Designing a minibinder against ribosome-binding factor A

A binder for this site had to cover exposed hydrophobic side chains, spread over strands and helices, while accommodating the charged residues and backbone groups between them. Burying nonpolar surface is generally favorable, but taking water away from a polar group is costly unless a new partner replaces it. The target was ribosome-binding factor A from the Bacteroidota/Chlorobiota group, and the binder was a helical protein of 83 residues.

Target sequence: MSIRTERIAGEIMKALAAPLKRIAEELSAGFITVTEVRVSPDLQTARIYISVFGGRVTPTDVLAHIEEEEAGRLRAQVARSIQLRYAPQLRFYVDDSLDRAQRINALLDSVRPADEAEQGEGGATGEDDA

Starting binder sequence: PSAEAERALREAAAGGDPRSVVAVQLYIINNIIADPNLSPAEFRLYDSLFEAMLRAARRRGDREIIESVERLRRVVEERRAAQ

This is the structural model for those sequences.
Amino acid sequence: MSIRTERIAGEIMKALAAPLKRIAEELSAGFITVTEVRVSPDLQTARIYISVFGGRVTPTDVLAHIEEEEAGRLRAQVARSIQLRYAPQLRFYVDDSLDRAQRINALLDSVRPADEAEQGEGGATGEDDA
Amino acid sequence: PSAEAERALREAAAGGDPRSVVAVQLYIINNIIADPNLSPAEFRLYDSLFEAMLRAARRRGDREIIESVERLRRVVEERRAAQ
Repeated sequence: MSIRTERIAGEIMKALAAPLKRIAEELSAGFITVTEVRVSPDLQTARIYISVFGGRVTPTDVLAHIEEEEAGRLRAQVARSIQLRYAPQLRFYVDDSLDRAQRINALLDSVRPADEAEQGEGGATGEDDA
Repeated sequence: PSAEAERALREAAAGGDPRSVVAVQLYIINNIIADPNLSPAEFRLYDSLFEAMLRAARRRGDREIIESVERLRRVVEERRAAQ
């Protein structure tokens, strides 16, 4: 996995949080979260996995609304927040997987203050070939 | 959050099952990613959600959930201290 696609995925996740909160409010959909973003290697598409919880509408209804009414606006908002020549096309999916513990840990690592990297006195930065 | 989203979050946190807890945690994480500068109202909401999730997880003896929630709570507290 490329550092570039991971960085772009993070930026997309960041850019989508506020508009998805607005959409959840407009639809009475409880709350919507982005669980994962996968950016294609050619950077032309981004797959956005969302969870919808606790509202009066189903996740499928939310997805249909996004595809029909919001997709262009969301792409424009993403384009403004990332430094790509062309914004990727966004494709939205419902994430109904049950086990997210490792997903939560990965996301917590992405928001952790930099001082967490000091557990190793000099080796916190990755020198991994991966 | 809207009044409806807040009610949904509180109900999910109190329910305590793994799917509900994950949903609440992801919501908090997404908001931190979007805007790391959290308001006092957000801190109060998140504290109440943590307490509800921990109460339910301790009742069930679900150690993995307890540890996960406490880890996220520490991240939120570090944000409060930095602001």

All structures and outcomes here were computed, and none was checked by experiment.

In the starting model, binder helices 1 and 2 met around target F31. Helix 2 continued across the strand bearing target T33 to T35, and shared with helix 4 the helical surface around target I104, L108 and V111. The starting design was the first lead, and each variant was made from the current lead and compared with it.

Incorporating Y27->R in binder helix 2 was predicted to reduce affinity sharply. The tyrosine had rested against target F31, and with arginine there the complex could not be modelled with confidence. Replacing an aromatic ring with a flexible, charged chain probably deprived that phenylalanine of a suitable partner, though there were no reliable new contacts to inspect.

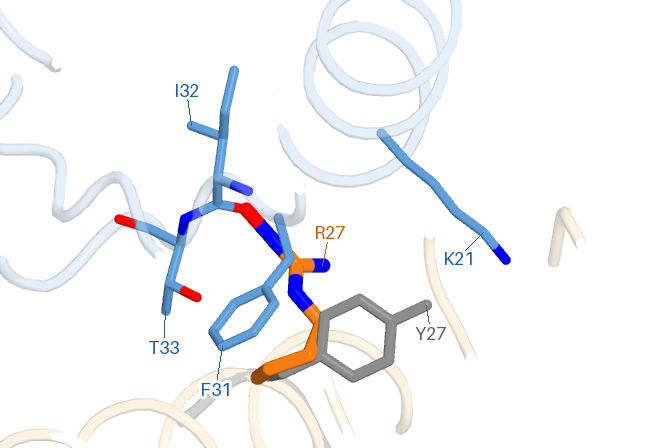
Binder Y27->R, with the old side chain in gray, the new one in orange, and target K21, F31, I32 and T33 in blue. Dashes in these pictures mark polar contacts in a single prediction; some don't hold up in repeat predictions, and the text doesn't count them.

When the binder carried L9->F in helix 1, its predicted affinity fell steeply. Leucine had also touched target F31, and this variant likewise had no dependable placement on the target. Phenylalanine is hydrophobic too, so the likely difficulty was fitting a larger, rigid ring into the available space.

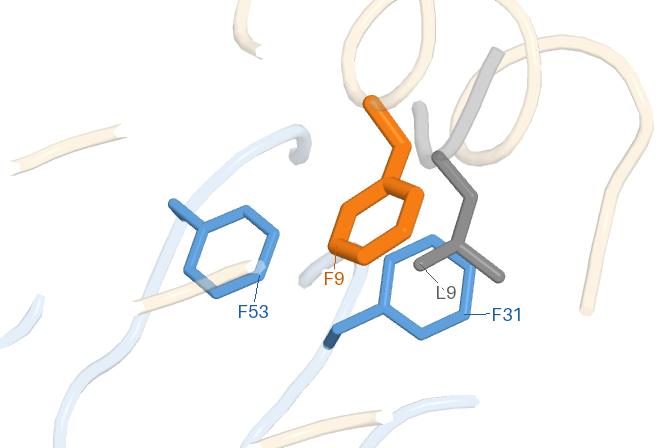
Binder L9->F beside target F31 and F53.

The S48->A variant, altered in binder helix 3, looked like a wash in the predictions and was not kept. Neither serine nor alanine made lasting contact with the target. Some contacts shifted elsewhere, with binder E78 forming a salt bridge to target R112 while binder R74 brought a like charge near it, but there was no net benefit.

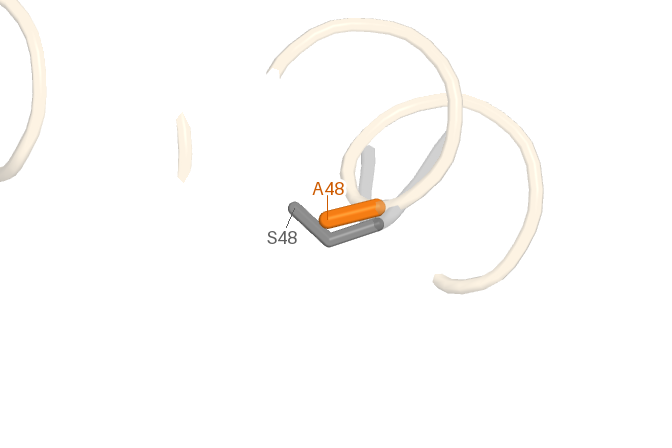
Binder S48->A, with no target residue near enough to be drawn.

For this binder, A23->G in helix 2 hindered predicted binding. The alanine methyl group had fitted against target F31 and F53, whereas glycine only grazed those rings and target T33. Even a methyl can fill a useful gap, and glycine also tends to destabilize helices, so both effects may have contributed.

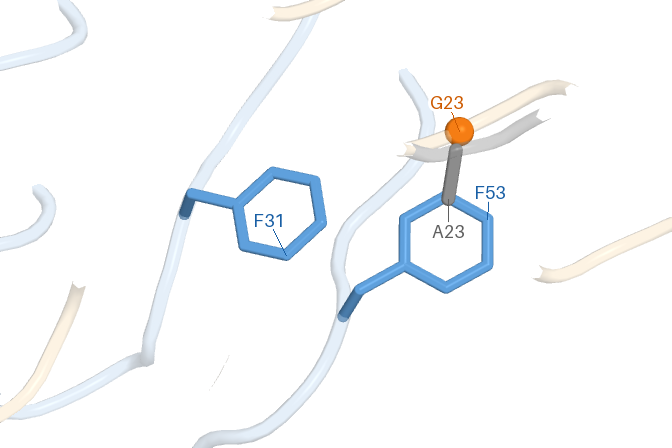
Binder A23->G beside target F31 and F53.

With E64->F in binder helix 4, the complex was predicted to form less readily. Glutamate had scarcely reached target A101, while phenylalanine lay against target A101 and Q102, and binder I33 gained contact with target M13. These added contacts did not explain the decline, a reminder that touching more of the target need not improve a design.

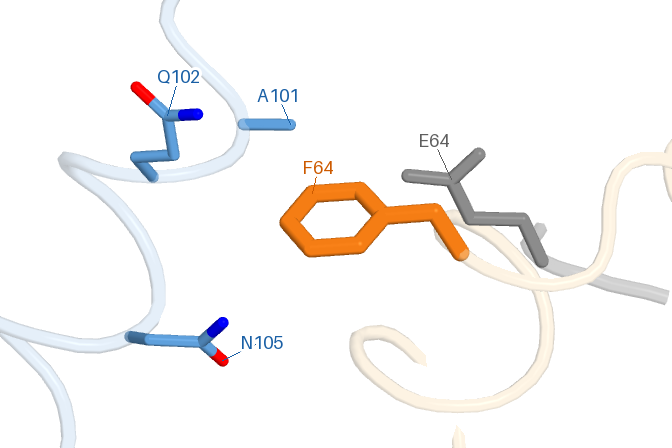
Binder E64->F beside target A101, Q102 and N105.

Relative to the current lead, still the starting design, L9->I strengthened the predicted association and was carried forward. Isoleucine contacted target F31 just as leucine had. Elsewhere, binder I33 reached target M13 and binder V75 reached target V111, while binder R71 lost both its salt bridge to target D109 and its unfavorable proximity to target R112. Taken with the phenylalanine variant, this suggested that shape mattered at position 9: isoleucine has the same size as leucine but branches closer to the backbone, which may have seated the binder better.

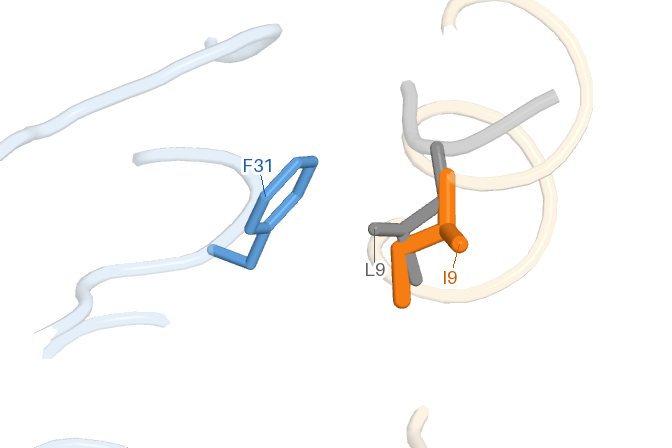
Binder L9->I beside target F31.

Incorporating A34->Q in helix 2 of the new lead reduced computed affinity. Alanine had only brushed target K14 and A17, whereas glutamine pressed against A17 and hydrogen-bonded to target K21. Farther away, binder R19 and Y27 gained contacts, binder V75 moved from target V111 to L108, and binder E78 lost its packing on target P113. The local gain may have been paid for by a poorer fit along helix 4.

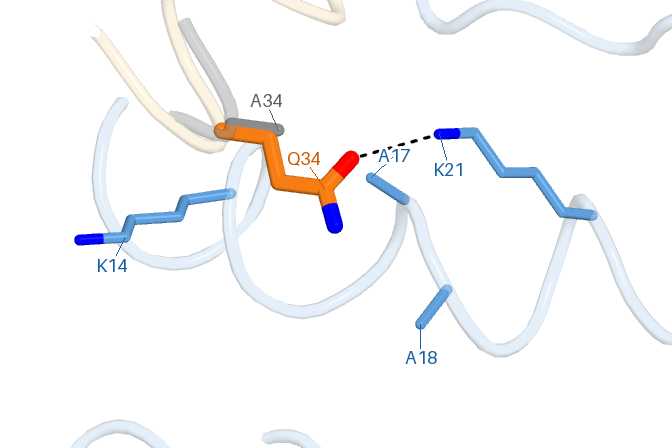
Binder A34->Q beside target K14, A17, A18 and K21.

When the binder carried both Q25->R in helix 2 and E78->S in helix 4, its predicted affinity rose, and this variant became the current lead. Glutamine had lain against target I104, which arginine only skimmed. Serine kept the contact with target P113 but gave up the salt bridge that glutamate had made to target R112 in the preceding lead. Binder V75 gained target L108, and binder I29 lost target I104. These contacts offered no clear reason for the improvement, and this variant alone could not assign it to either mutation.

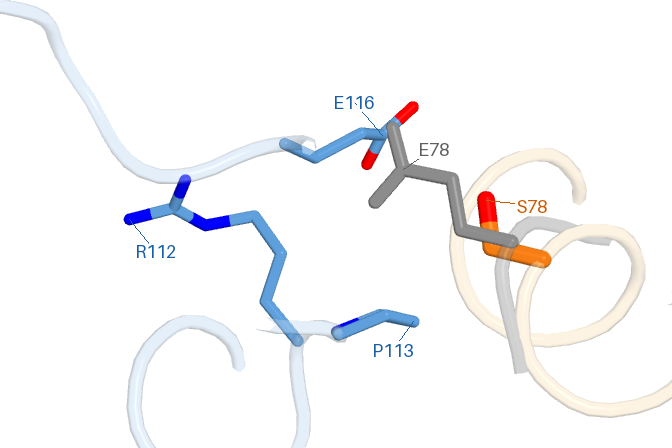
Binder E78->S beside target R112, P113 and E116.

The reversal S78->E looked, frankly, like a draw in predicted binding, so serine stayed. Glutamate restored the salt bridge to target R112 and, like serine, touched target P113. Because binder R25 remained in place, this comparison pointed to Q25->R as the likelier source of the preceding gain. An exposed salt bridge often adds little, since both charges are already well solvated by water.

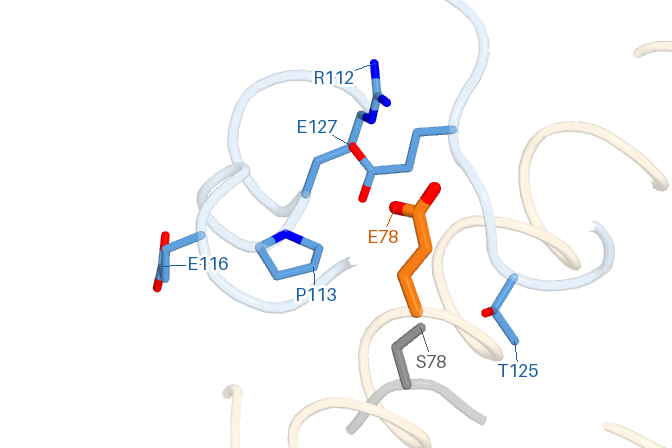
Binder S78->E beside target R112, P113, E116, T125 and E127.

For this binder, Y27->H greatly hindered predicted binding. Histidine kept the contact with target F31 and added a hydrogen bond to target T33. Binder I33 gained target L107, but binder L26 lost target T33 and binder V75 lost target V111 and R112. As with arginine, a more polar residue seemed a poor substitute for the broad tyrosine ring, even with a hydrogen bond to offer.

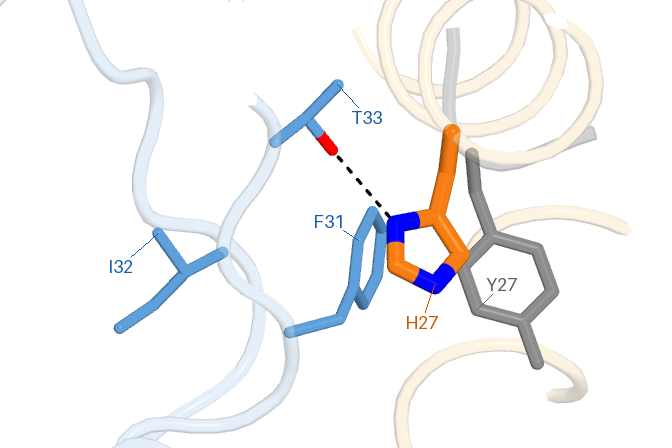
Binder Y27->H beside target F31, I32 and T33.

With Y27->P and I32->M together in binder helix 2, the complex was predicted to form far less readily. The original residues had contacted target F31 and V111, respectively, and the variant gave no trustworthy bound arrangement. Proline was the natural suspect, because it removes the aromatic ring and interrupts helical hydrogen bonding, but the effect of methionine was not separated from it.

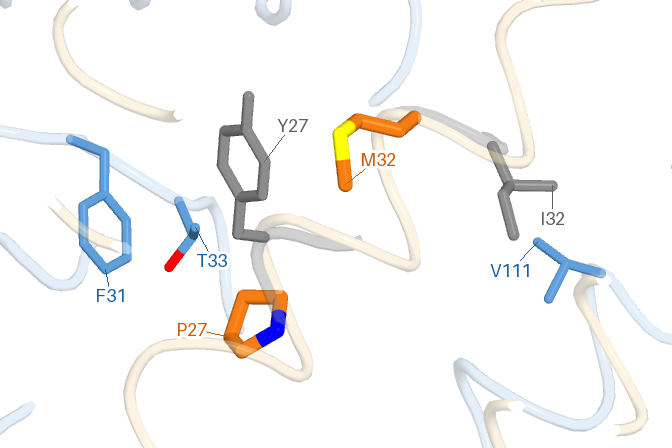
Binder Y27->P and I32->M, laid onto the earlier design's pose, beside target F31, T33 and V111.

Relative to the current lead, I33->T in binder helix 2 greatly weakened the modelled association. Isoleucine had spanned target M13, K14 and V111, whereas threonine retained only K14. Although binder R25 and Y27 gained contacts, binder V75 came away from target V111 and R112, and binder S78 from target P113. The smaller, polar side chain probably could not bridge the hydrophobic surfaces of the neighboring target helices.

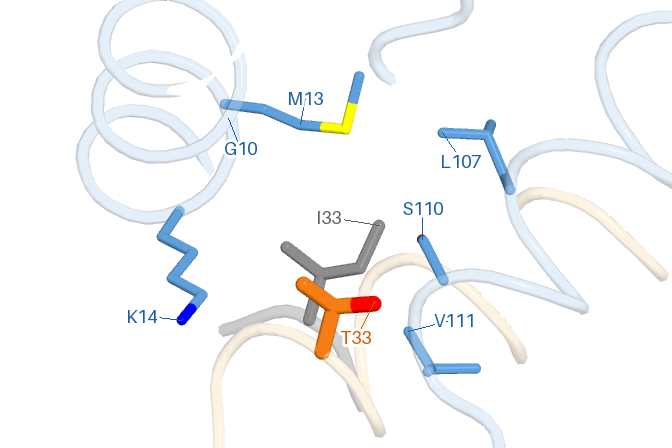
Binder I33->T beside target G10, M13, K14, L107, S110 and V111.

Incorporating S20->I in binder helix 2 together with R71->D in helix 4 cut predicted affinity severely. Both positions kept their partners, target F53 and L108 respectively, and aspartate added a salt bridge to target R112. Binder V24 gained target F31, but binder S2, E4 and A8 lost their respective contacts with target E25, S28 and F31. Loosening around helix 1 may have outweighed the new charge pair, though neither mutation could be blamed individually.

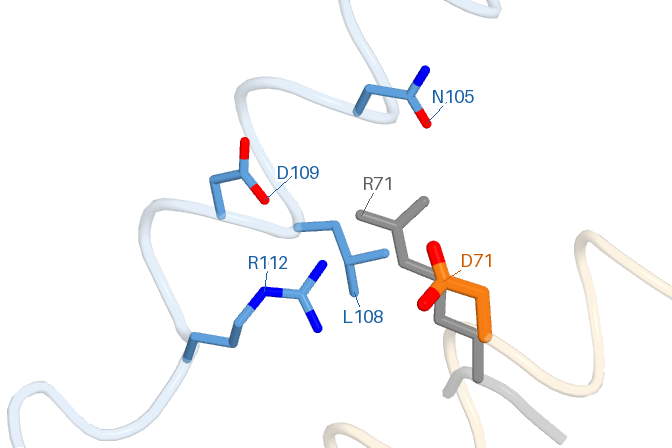
Binder R71->D beside target N105, L108, D109 and R112.

When the binder carried E4->P in helix 1 and V75->T in helix 4, its expected affinity fell a long way. Glutamate had hydrogen-bonded to target S28, and valine had nestled against target L108, V111 and R112. No reliable complex emerged for the variant. Proline removed a hydrogen-bonding side chain and threonine put a hydroxyl into a largely nonpolar contact, so either or both could have been responsible.

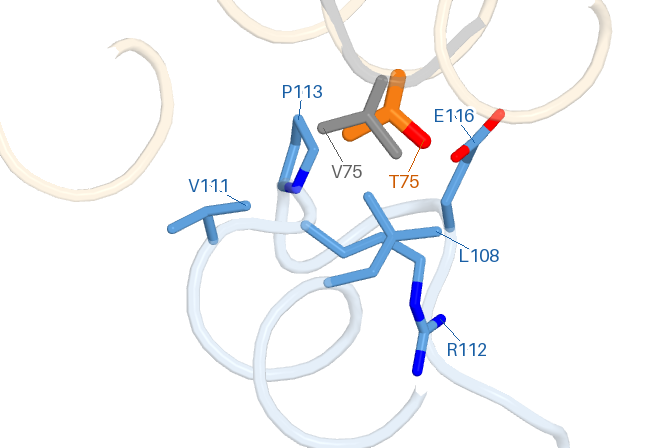
Binder V75->T beside target L108, V111, R112, P113 and E116.

The V22->A variant, altered in binder helix 2, looked like an improvement in predicted binding and became the current lead. Valine had contacted target I104, while alanine touched target L98 instead, and binder R25 now settled against I104. Binder R71 also drew near the like charge of target R112. The smaller residue may have let its neighbors fit better, and alanine also favors a helix more than valine does.

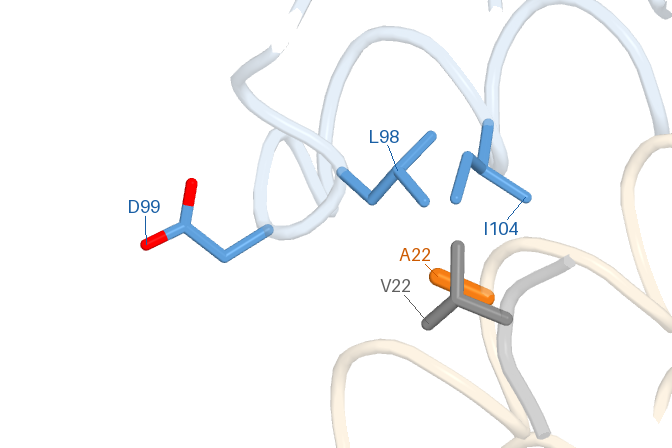
Binder V22->A beside target L98, D99 and I104.

For this binder, A56->G in helix 3 was predicted to be binding-neutral and was not kept. Neither residue had a persistent target contact. Binder R19 lost its hydrogen bond to the backbone of target D96 and approached target R100, and binder A22 lost target L98, which suggested that those particular contacts were dispensable.

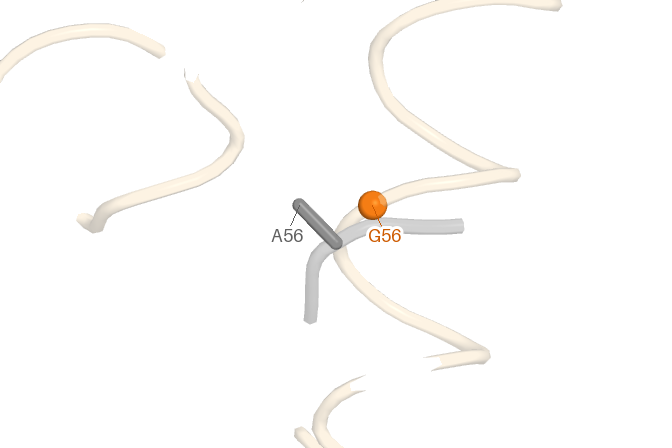
Binder A56->G, with no target residue near enough to be drawn.

The best design overall carried L9->I, V22->A, Q25->R and E78->S. Its predicted binding was far better than that of the starting design, and its interface was modelled with confidence.

Final binder sequence: PSAEAERAIREAAAGGDPRSVAAVRLYIINNIIADPNLSPAEFRLYDSLFEAMLRAARRRGDREIIESVERLRRVVESRRAAQ

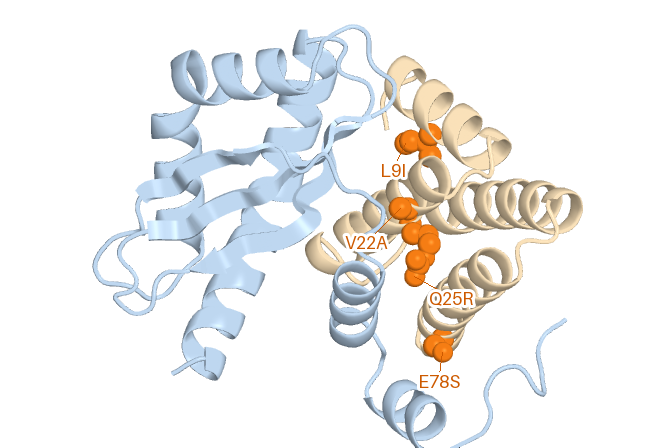
The whole final complex, with the target in pale blue, the binder in pale orange, and the side chains that differ from the start as orange spheres.

The predictions favored a closely fitted, largely nonpolar surface around target F31 and F53, with isoleucine at binder position 9, alanine at 23 and tyrosine at 27. They also favored isoleucine at binder position 33, spanning target M13 and V111, a small alanine at 22, and probably arginine at 25, which ended up against target I104 and hydrogen-bonded to target N105. Binder L26, I29, I32 and V75 extended the hydrophobic surface, while binder E4, N30, N31 and R79 supplied hydrogen bonds, although none of these was tested alone. Binder position 78 accepted either serine or glutamate, and the small changes in helix 3 made little difference.

The predictions disfavored a bulky ring at binder position 9, glycine at 23, arginine or histidine at 27, and a small polar residue at 33. Glutamine at 34 and phenylalanine at 64 also fared worse despite reaching more of the target. On the whole, they favored preserving the fit of the hydrophobic contacts over adding a hydrogen bond or salt bridge beside them.